Nanobody design against a bacterial AMP-dependent synthetase/ligase domain-containing protein

The site on this bacterial AMP-dependent synthetase/ligase domain-containing protein poses a mixed chemical problem. A helix displays two carboxylates beside a tyrosine and an isoleucine, and the adjoining loop adds a leucine and an arginine. A binder has to cover the nonpolar surface while leaving the charged groups with partners or access to water.

Target sequence: MYPGEIAKSTPDKPAIIMSDTGESMSFLELHEYAERMANLFQAAGLKPGDHVALCLENRMEFLPICWGAHYAGLYYTAISSRLTAPEMAYIINDCGAGAFITSTYKAQEAIELEDDIPHVFAT

Starting nanobody: EVQLVESGGGLVQPGGSLRLSCTASGMIDNIKFMGWYRQAPGNQRELAATIFSNGNTVYADSVKGRFTISRDKNTVYLQMNSLKPEDTAVYYCHLFYEDSGGYYPDYWGQGTQVTVSS

Structure prediction before any mutation:
Amino acid sequence: MYPGEIAKSTPDKPAIIMSDTGESMSFLELHEYAERMANLFQAAGLKPGDHVALCLENRMEFLPICWGAHYAGLYYTAISSRLTAPEMAYIINDCGAGAFITSTYKAQEAIELEDDIPHVFAT
Amino acid sequence: EVQLVESGGGLVQPGGSLRLSCTASGMIDNIKFMGWYRQAPGNQRELAATIFSNGNTVYADSVKGRFTISRDKNTVYLQMNSLKPEDTAVYYCHLFYEDSGGYYPDYWGQGTQVTVSS
Repeated sequence: MYPGEIAKSTPDKPAIIMSDTGESMSFLELHEYAERMANLFQAAGLKPGDHVALCLENRMEFLPICWGAHYAGLYYTAISSRLTAPEMAYIINDCGAGAFITSTYKAQEAIELEDDIPHVFAT
Repeated sequence: EVQLVESGGGLVQPGGSLRLSCTASGMIDNIKFMGWYRQAPGNQRELAATIFSNGNTVYADSVKGRFTISRDKNTVYLQMNSLKPEDTAVYYCHLFYEDSGGYYPDYWGQGTQVTVSS
């Protein structure tokens, strides 16, 4: 069952609760976030079957970004924030990602120094 | 299910050598890179060396010229020469591969202790 289906029936039900902060996101919020991300990927020129790469530090936005990729028909690859820039760049290029999404300043800064990196989005 | 089996750690004197090995088991057809990270007490885990499937290598500046990473199929080796007290750490084997779904999961070993002390 997709978040959008749950958002229709129980929009205010919590979908994500962060164990460290208690911060939460409802199914409606998850669905709307995922829709915004899907639109962002499509506006960047990504088409069904393309890849995106993610480097997110156990953050609330991880799940909605993954669902956004799914809504847009994209594959996604999650990359550990503990990797070095050459390791991240290797994975990004090997999977043929058309976009890189990161919530970490370190990953964004390091990747922008590497050659042949796709669109980079910071959350 | 992927398992990483590490060996080769121990106690050595400064200037000595150790060779770490790590074998990946399970259904791993598409290893993209393997490597070694290390963590000293009170510090963050940091890269020591990585070897990619295309044969390229990356070394931390602190070990360049002293450590050599190599790989034979599902086994990665770290030859550690001219060891210094600051090399004392738990060394973790690290593996990335492409699964059948096109995702790149990573796995960590349990770690092997390297102690460089007189």

Numbering is sequential along each chain and follows no antibody scheme. All structures and outcomes here come from computation, and none has been measured in an experiment.

In the starting model, binder Phe33 and Phe52 lie against the target helix around Glu87 and Tyr90. Binder Tyr37 and Thr50 hydrogen-bond to target Glu87, and binder Lys32 pairs with target Asp94. From CDR3, Phe96 and Tyr104 cover target Ile91 and its neighbours. Each mutant is made from and compared with the incumbent, the best design so far.

1. H94F with D106K greatly reduces predicted binding. In the incumbent, these CDR3 residues only graze the target, His94 at target Leu83 and Asp106 at target Ser80. The mutant has no reliable pose, so the cause is uncertain, though a lysine might be repelled by target Arg82. The starting design is kept.

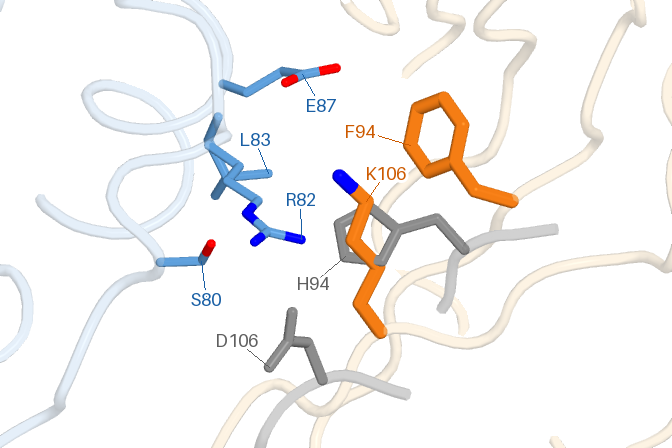
H94F and D106K near target Ser80, Arg82 and Leu83, with old side chains gray, new ones orange and target residues blue. Dashes in these pictures mark polar contacts in a single prediction; some don't hold up in repeat predictions, and the text doesn't count them.

2. H94L with G102L improves predicted binding. Binder Leu94 packs against target Leu83, which histidine hardly reaches, plausibly a better match of nonpolar surfaces. Binder Leu102 makes no lasting contact, but CDR3 adjusts: Tyr103 takes over target Thr77 from Tyr104, which also leaves target Ile91, and binder Glu98 is no longer near target Asp94. Binder Tyr37 gains a hydrogen bond to the backbone of target Thr84. Neither replacement is tested alone, and both pass into the new incumbent.

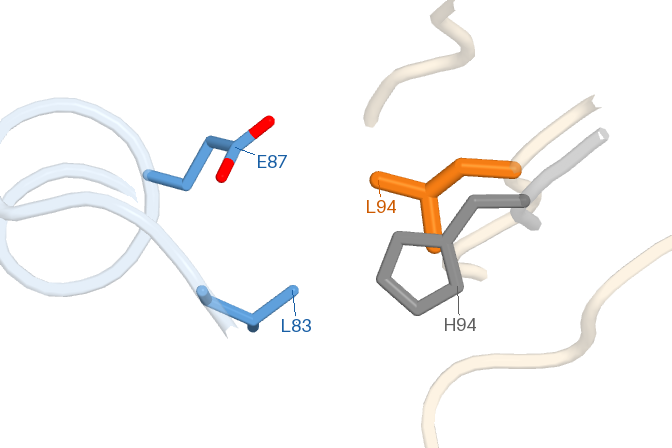
H94L beside target Leu83 and Glu87.

3. S53L with Y103G is expected to reduce affinity sharply. Binder Ser53 hydrogen-bonds to target Tyr90, while binder Tyr103 packs against target Thr77 and hydrogen-bonds to target Asp94 and the Cys95 backbone. The mutant cannot be placed confidently. Losing the serine hydroxyl, loosening CDR3 with glycine, or both could be responsible.

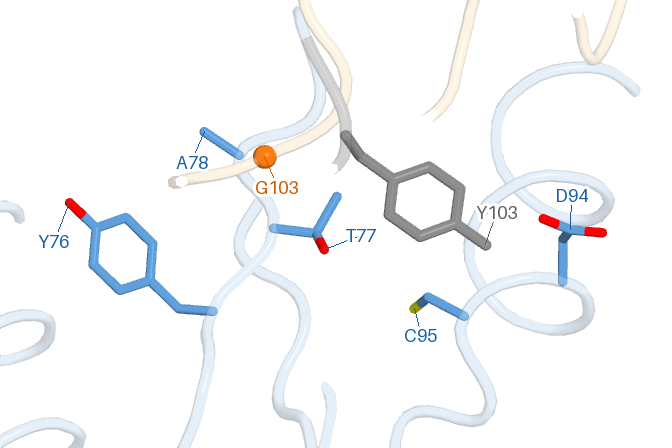
Y103G overlaid on the incumbent's pose, with target Thr77, Asp94 and Cys95.

4. With F52E and N54D, predicted binding is much reduced. In CDR2, Phe52 covers target Pro86, Glu87 and Tyr90, whereas Asn54 just brushes that tyrosine. No dependable pose emerges. A likely difficulty is the exchange of an aromatic face for a carboxylate next to target Glu87.

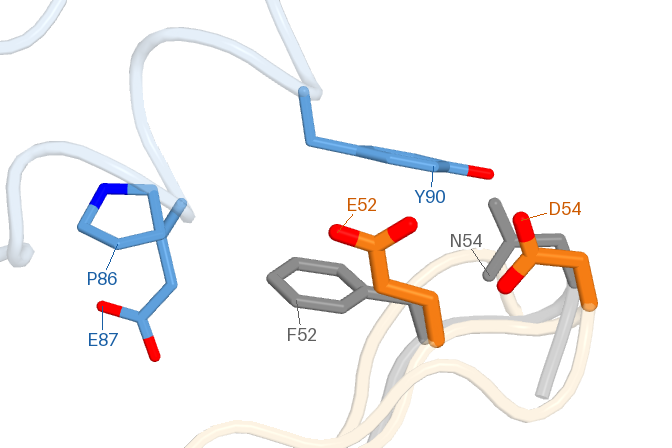
F52E and N54D laid onto the incumbent's pose, near target Pro86, Glu87 and Tyr90.

5. F52P with Y103I strongly reduces predicted binding. The binder gives up one ring on the target helix and another against target Thr77, Asp94 and Cys95, and its placement becomes uncertain. Proline offers less surface and may distort CDR2, but its effect cannot be separated from that of isoleucine.

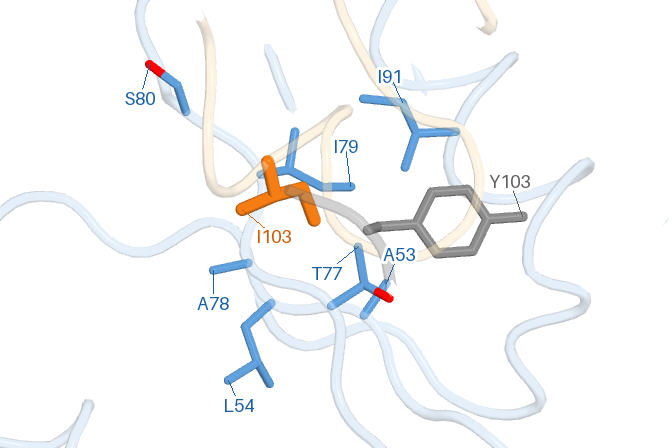
Y103I superimposed on the incumbent's pose, with target Thr77, Ala78 and Ile79.

6. F52Y with F96V is expected to reduce affinity greatly. Tyrosine adds a hydroxyl to the ring beside target Pro86, Glu87 and Tyr90, and valine shortens the side chain that reaches target Ile91. Without a trustworthy model of the complex, the contacts do not explain so large a loss.

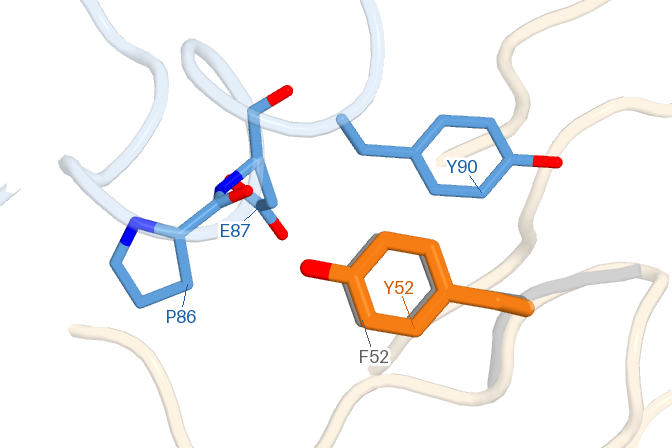
F52Y beside target Pro86, Glu87 and Tyr90.

7. For F33H with T50R, predicted binding is sharply reduced. Binder Phe33 spans target Glu87, Tyr90 and Ile91, and binder Thr50 hydrogen-bonds to the same glutamate. Arginine could in principle pair with that acid, yet no convincing pose forms. It may be too long for the space, and histidine may be too polar to stand in for phenylalanine.

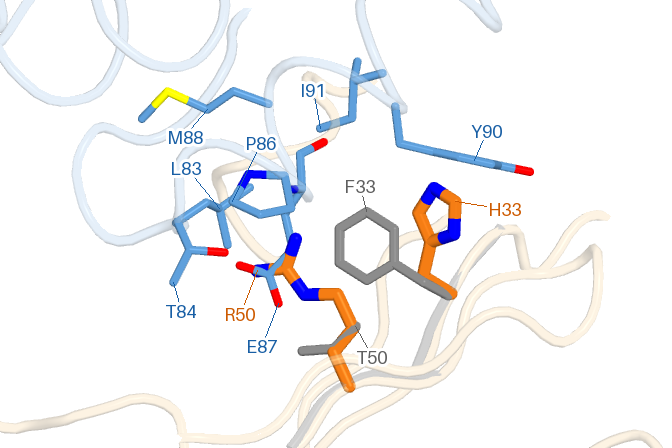
F33H and T50R overlaid on the incumbent's pose, with target Glu87, Tyr90 and Ile91.

8. F33L with F96T brings a large reduction in predicted binding. Both binder phenylalanines rest on target Ile91 in the incumbent. The mutant's position is unresolved, but two smaller side chains, one of them polar, probably cover this nonpolar part of the helix less well.

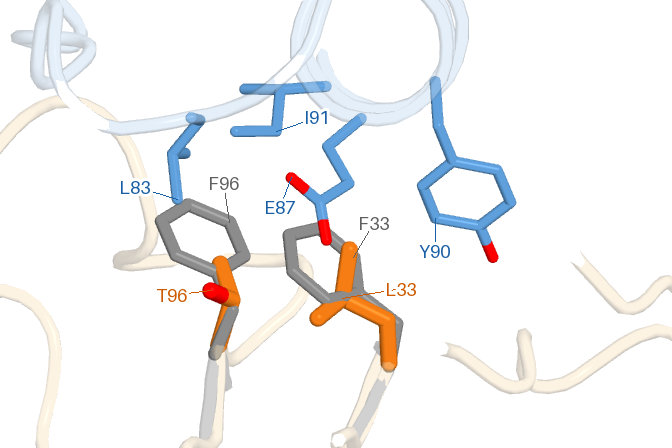
F33L and F96T laid onto the incumbent's pose, near target Leu83, Tyr90 and Ile91.

9. F96L with Y103P greatly reduces predicted binding. The nanobody adopts a different pose: its residue 96 moves from target Ile91 to Leu40, and its residue 103 leaves target Thr77, Asp94 and Cys95 for target Tyr33 and Arg36. Proline may bend CDR3 into a shape that no longer suits the original site.

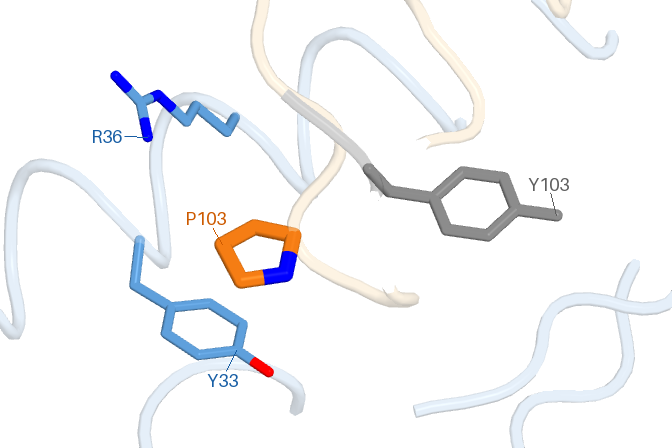
Y103P near target Tyr33 and Arg36, with the incumbent laid onto the mutant's pose.

10. L94Q with D106G is expected to reduce affinity substantially. Glutamine puts a polar amide where binder Leu94 meets target Leu83. Binder Asp106 only skims target Ser80, Arg82 and Leu83, but glycine removes a charge complementary to the arginine and frees the backbone. Either change could explain the lack of a reliable pose.

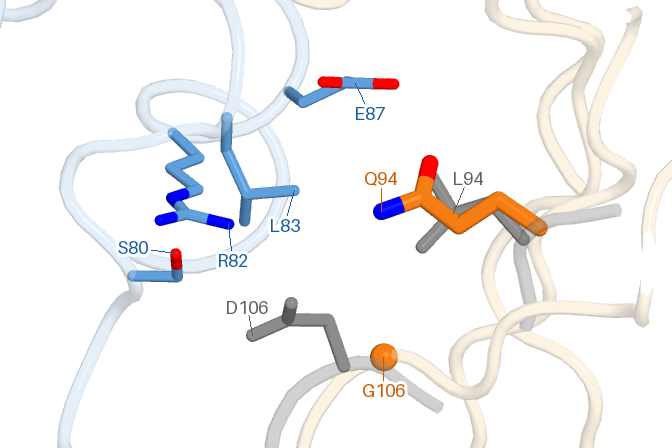
L94Q and D106G beside target Ser80, Arg82 and Leu83.

11. With F33Q and Y103R, predicted binding is heavily reduced. The binder loses its ring over target Glu87, Tyr90 and Ile91, along with the tyrosine that hydrogen-bonds to target Asp94. No credible complex is modelled, which suggests that any attraction between arginine and that aspartate fails to offset the lost packing.

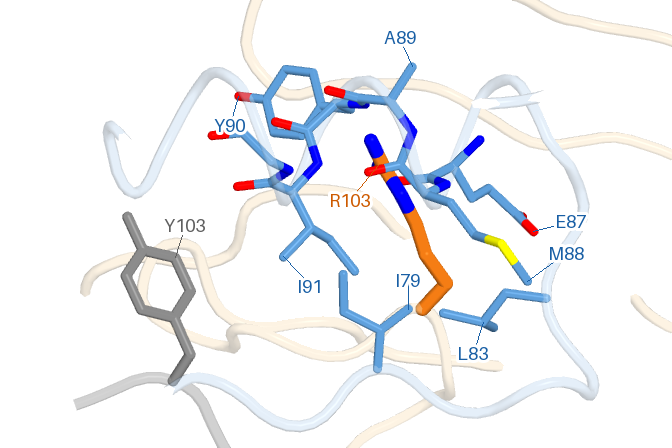
Y103R superimposed on the incumbent's pose, with target Leu83, Glu87 and Ile91.

12. T50P with F52L sharply reduces predicted binding. Proline lacks the hydroxyl that binder Thr50 offers target Glu87 and may disturb the local backbone. Leucine is nonpolar but has no flat face for target Pro86 and Tyr90. These are inferences, since the mutant has no well-defined placement.

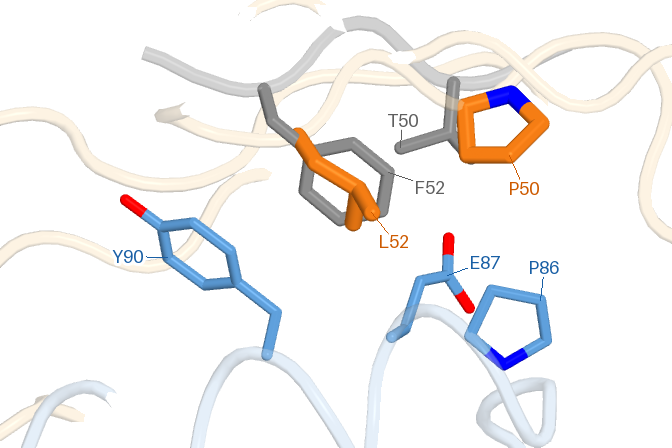
T50P and F52L overlaid on the incumbent's pose, with target Pro86, Glu87 and Tyr90.

13. S53D with L94Y is expected to reduce affinity by a wide margin. Binder Asp53 keeps serine's hydrogen bond to target Tyr90, while binder Tyr94 retains the packing on target Leu83 and adds a hydrogen bond to target Glu87. These contacts do not explain the loss. Crowding, or the cost of stripping water from polar groups, may outweigh the added bond.

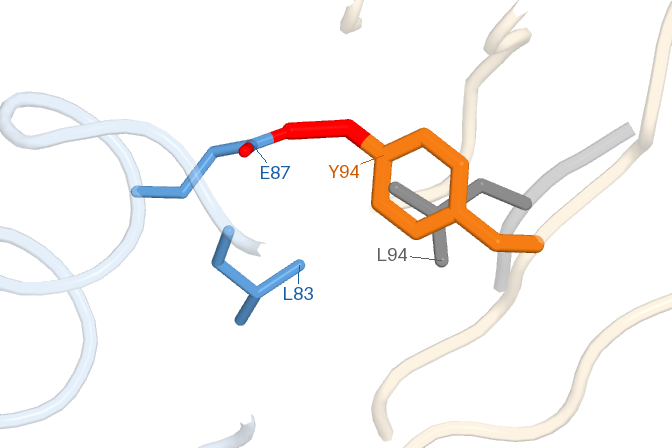
L94Y beside target Leu83 and Glu87.

14. F33W, T50Y and D106N together greatly reduce predicted binding. Two binder side chains already touching target Glu87 become much larger, and the charge near target Arg82 disappears. Overcrowding against the helix is plausible, although the mutant's pose is too uncertain to confirm it.

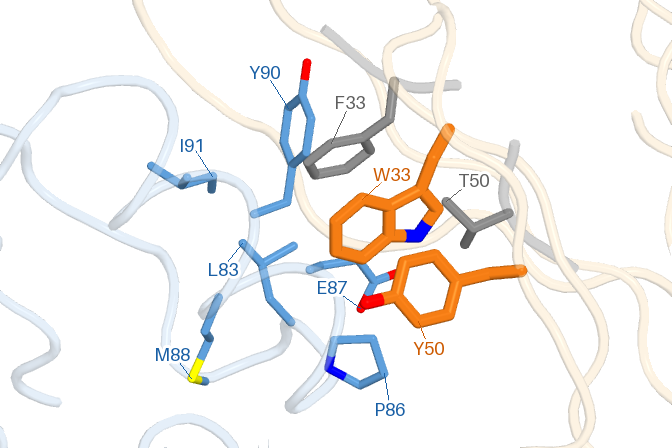
F33W and T50Y near target Glu87, Tyr90 and Ile91.

15. For K32A, T50S and D106G, predicted binding is strongly reduced. Alanine cannot reproduce binder Lys32's salt bridge to target Asp94 or its packing on target Tyr90. Serine keeps a hydroxyl for target Glu87 but loses a methyl group, and glycine removes the acid near target Arg82. The losses may add up, and no settled pose results.

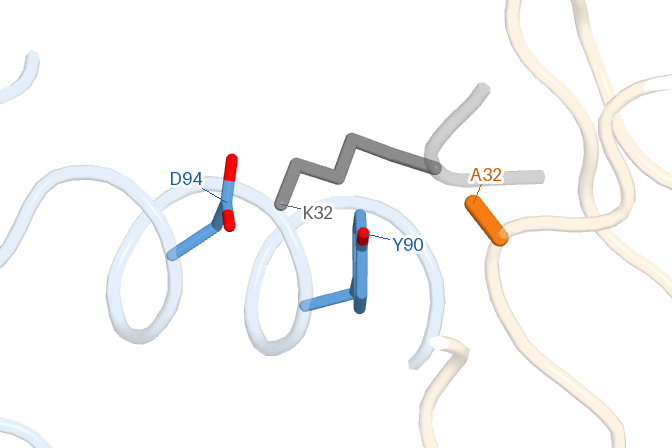
K32A beside target Tyr90 and Asp94.

16. K32Y, F33Y and L94K are expected to reduce affinity severely. The mutant removes the positive partner of target Asp94, adds a hydroxyl to the ring on target Ile91 and puts a charge where leucine meets target Leu83. Any of these could be costly, and there is no reliable structure to distinguish them.

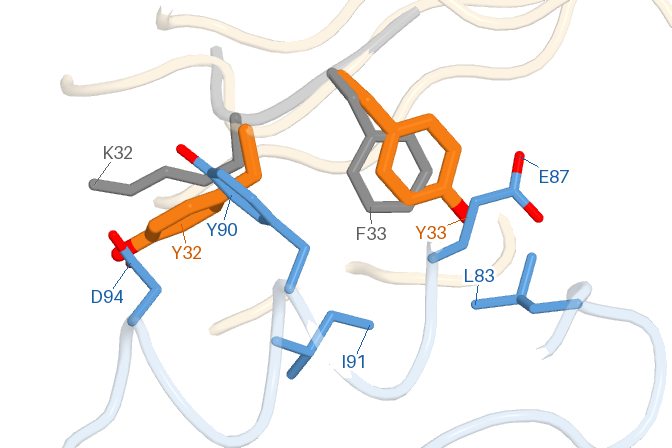
K32Y and F33Y laid onto the incumbent's pose, with target Tyr90, Ile91 and Asp94.

17. K32R with N54E is expected to enhance affinity. Binder Arg32 preserves the salt bridge to target Asp94 and adds side-chain and backbone hydrogen bonds to target Tyr90. Binder Glu54 packs against and hydrogen-bonds to that tyrosine, which asparagine scarcely touches. Longer reach may help at both positions, despite bringing the new acid near target Asp94. Elsewhere, binder Trp108 gains contact with target Leu83, and binder Tyr103 loses its bond to the backbone of target Cys95. This mutant becomes the incumbent.

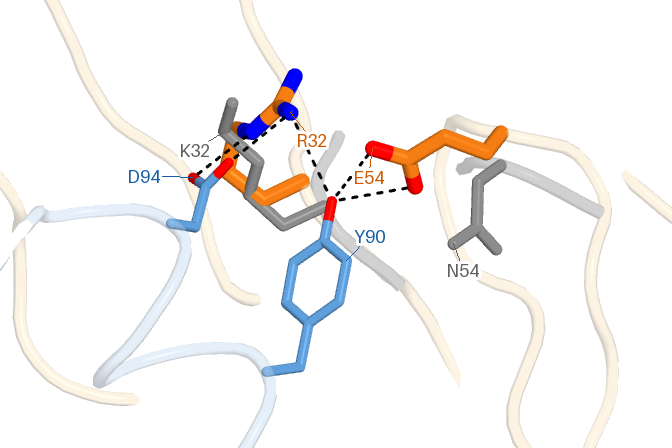
K32R and N54E beside target Tyr90 and Asp94.

18. With F96V, L102G and Y103M, predicted binding is improved. Binder residue 96 shifts from target Ile91 to Leu83, and binder Met103 lies against target Tyr76, giving up tyrosine's hydrogen bonds to target Asp94. Binder residue 102, glycine again, remains marginal. Binder Tyr104 returns to target Thr77 and Ile91, perhaps covering for the missing rings. The gain comes although binder Glu98 again approaches target Asp94, binder Arg32 loses its backbone bond, and binder Asp106 and Trp108 stop packing on target Leu83. F96V also occurs in mutant 6, so its value may depend on the accompanying replacements. All three are kept.

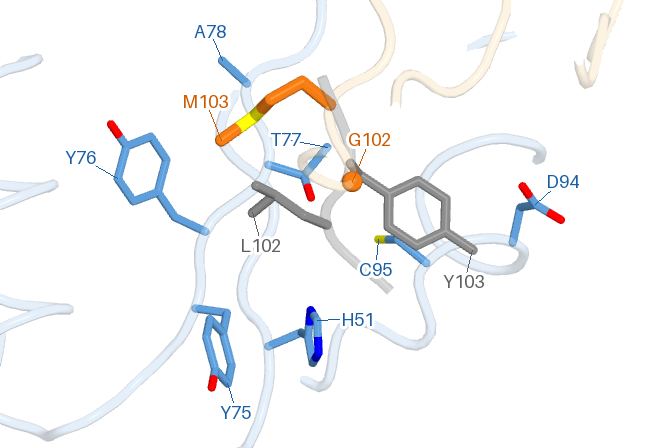
Y103M and L102G near target Tyr75, Tyr76, Thr77 and Asp94.

Mutant 18 is the best design overall, differing from the start by K32R, N54E, H94L, F96V and Y103M. Its predicted binding is greatly improved over the starting nanobody, and its interface is modelled with moderate confidence.

Final nanobody: EVQLVESGGGLVQPGGSLRLSCTASGMIDNIRFMGWYRQAPGNQRELAATIFSEGNTVYADSVKGRFTISRDKNTVYLQMNSLKPEDTAVYYCLLVYEDSGGMYPDYWGQGTQVTVSS

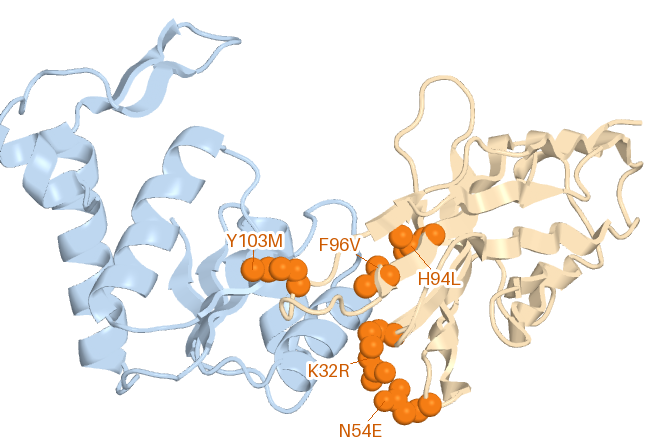
The final complex, with the target pale blue, the binder pale orange and side chains that differ from the start as orange spheres.

The predictions favor aromatic packing on the target helix, bordered by polar partners, although every mutant combines replacements and so each positional preference is an inference. Binder Phe33 and Phe52 supply the rings, and binder Tyr37 and Thr50 offer hydroxyls to target Glu87. A long positive side chain at binder position 32 pairs with target Asp94, with arginine joining binder Ser53 and Glu54 in hydrogen-bonding to target Tyr90.

In CDR3, the favored combination places aliphatic Leu94 and Val96 on target Leu83, flexible Met103 on target Tyr76, aromatic Tyr104 across target Thr77 and Ile91, and acidic Asp106 against target Ser80 and Arg82. The predictions disfavor mutants that replace binder Phe33, Thr50, Phe52, Ser53 or Asp106, remove the charge at binder position 32, put an aromatic or polar residue in place of binder Leu94, or introduce proline at the interface.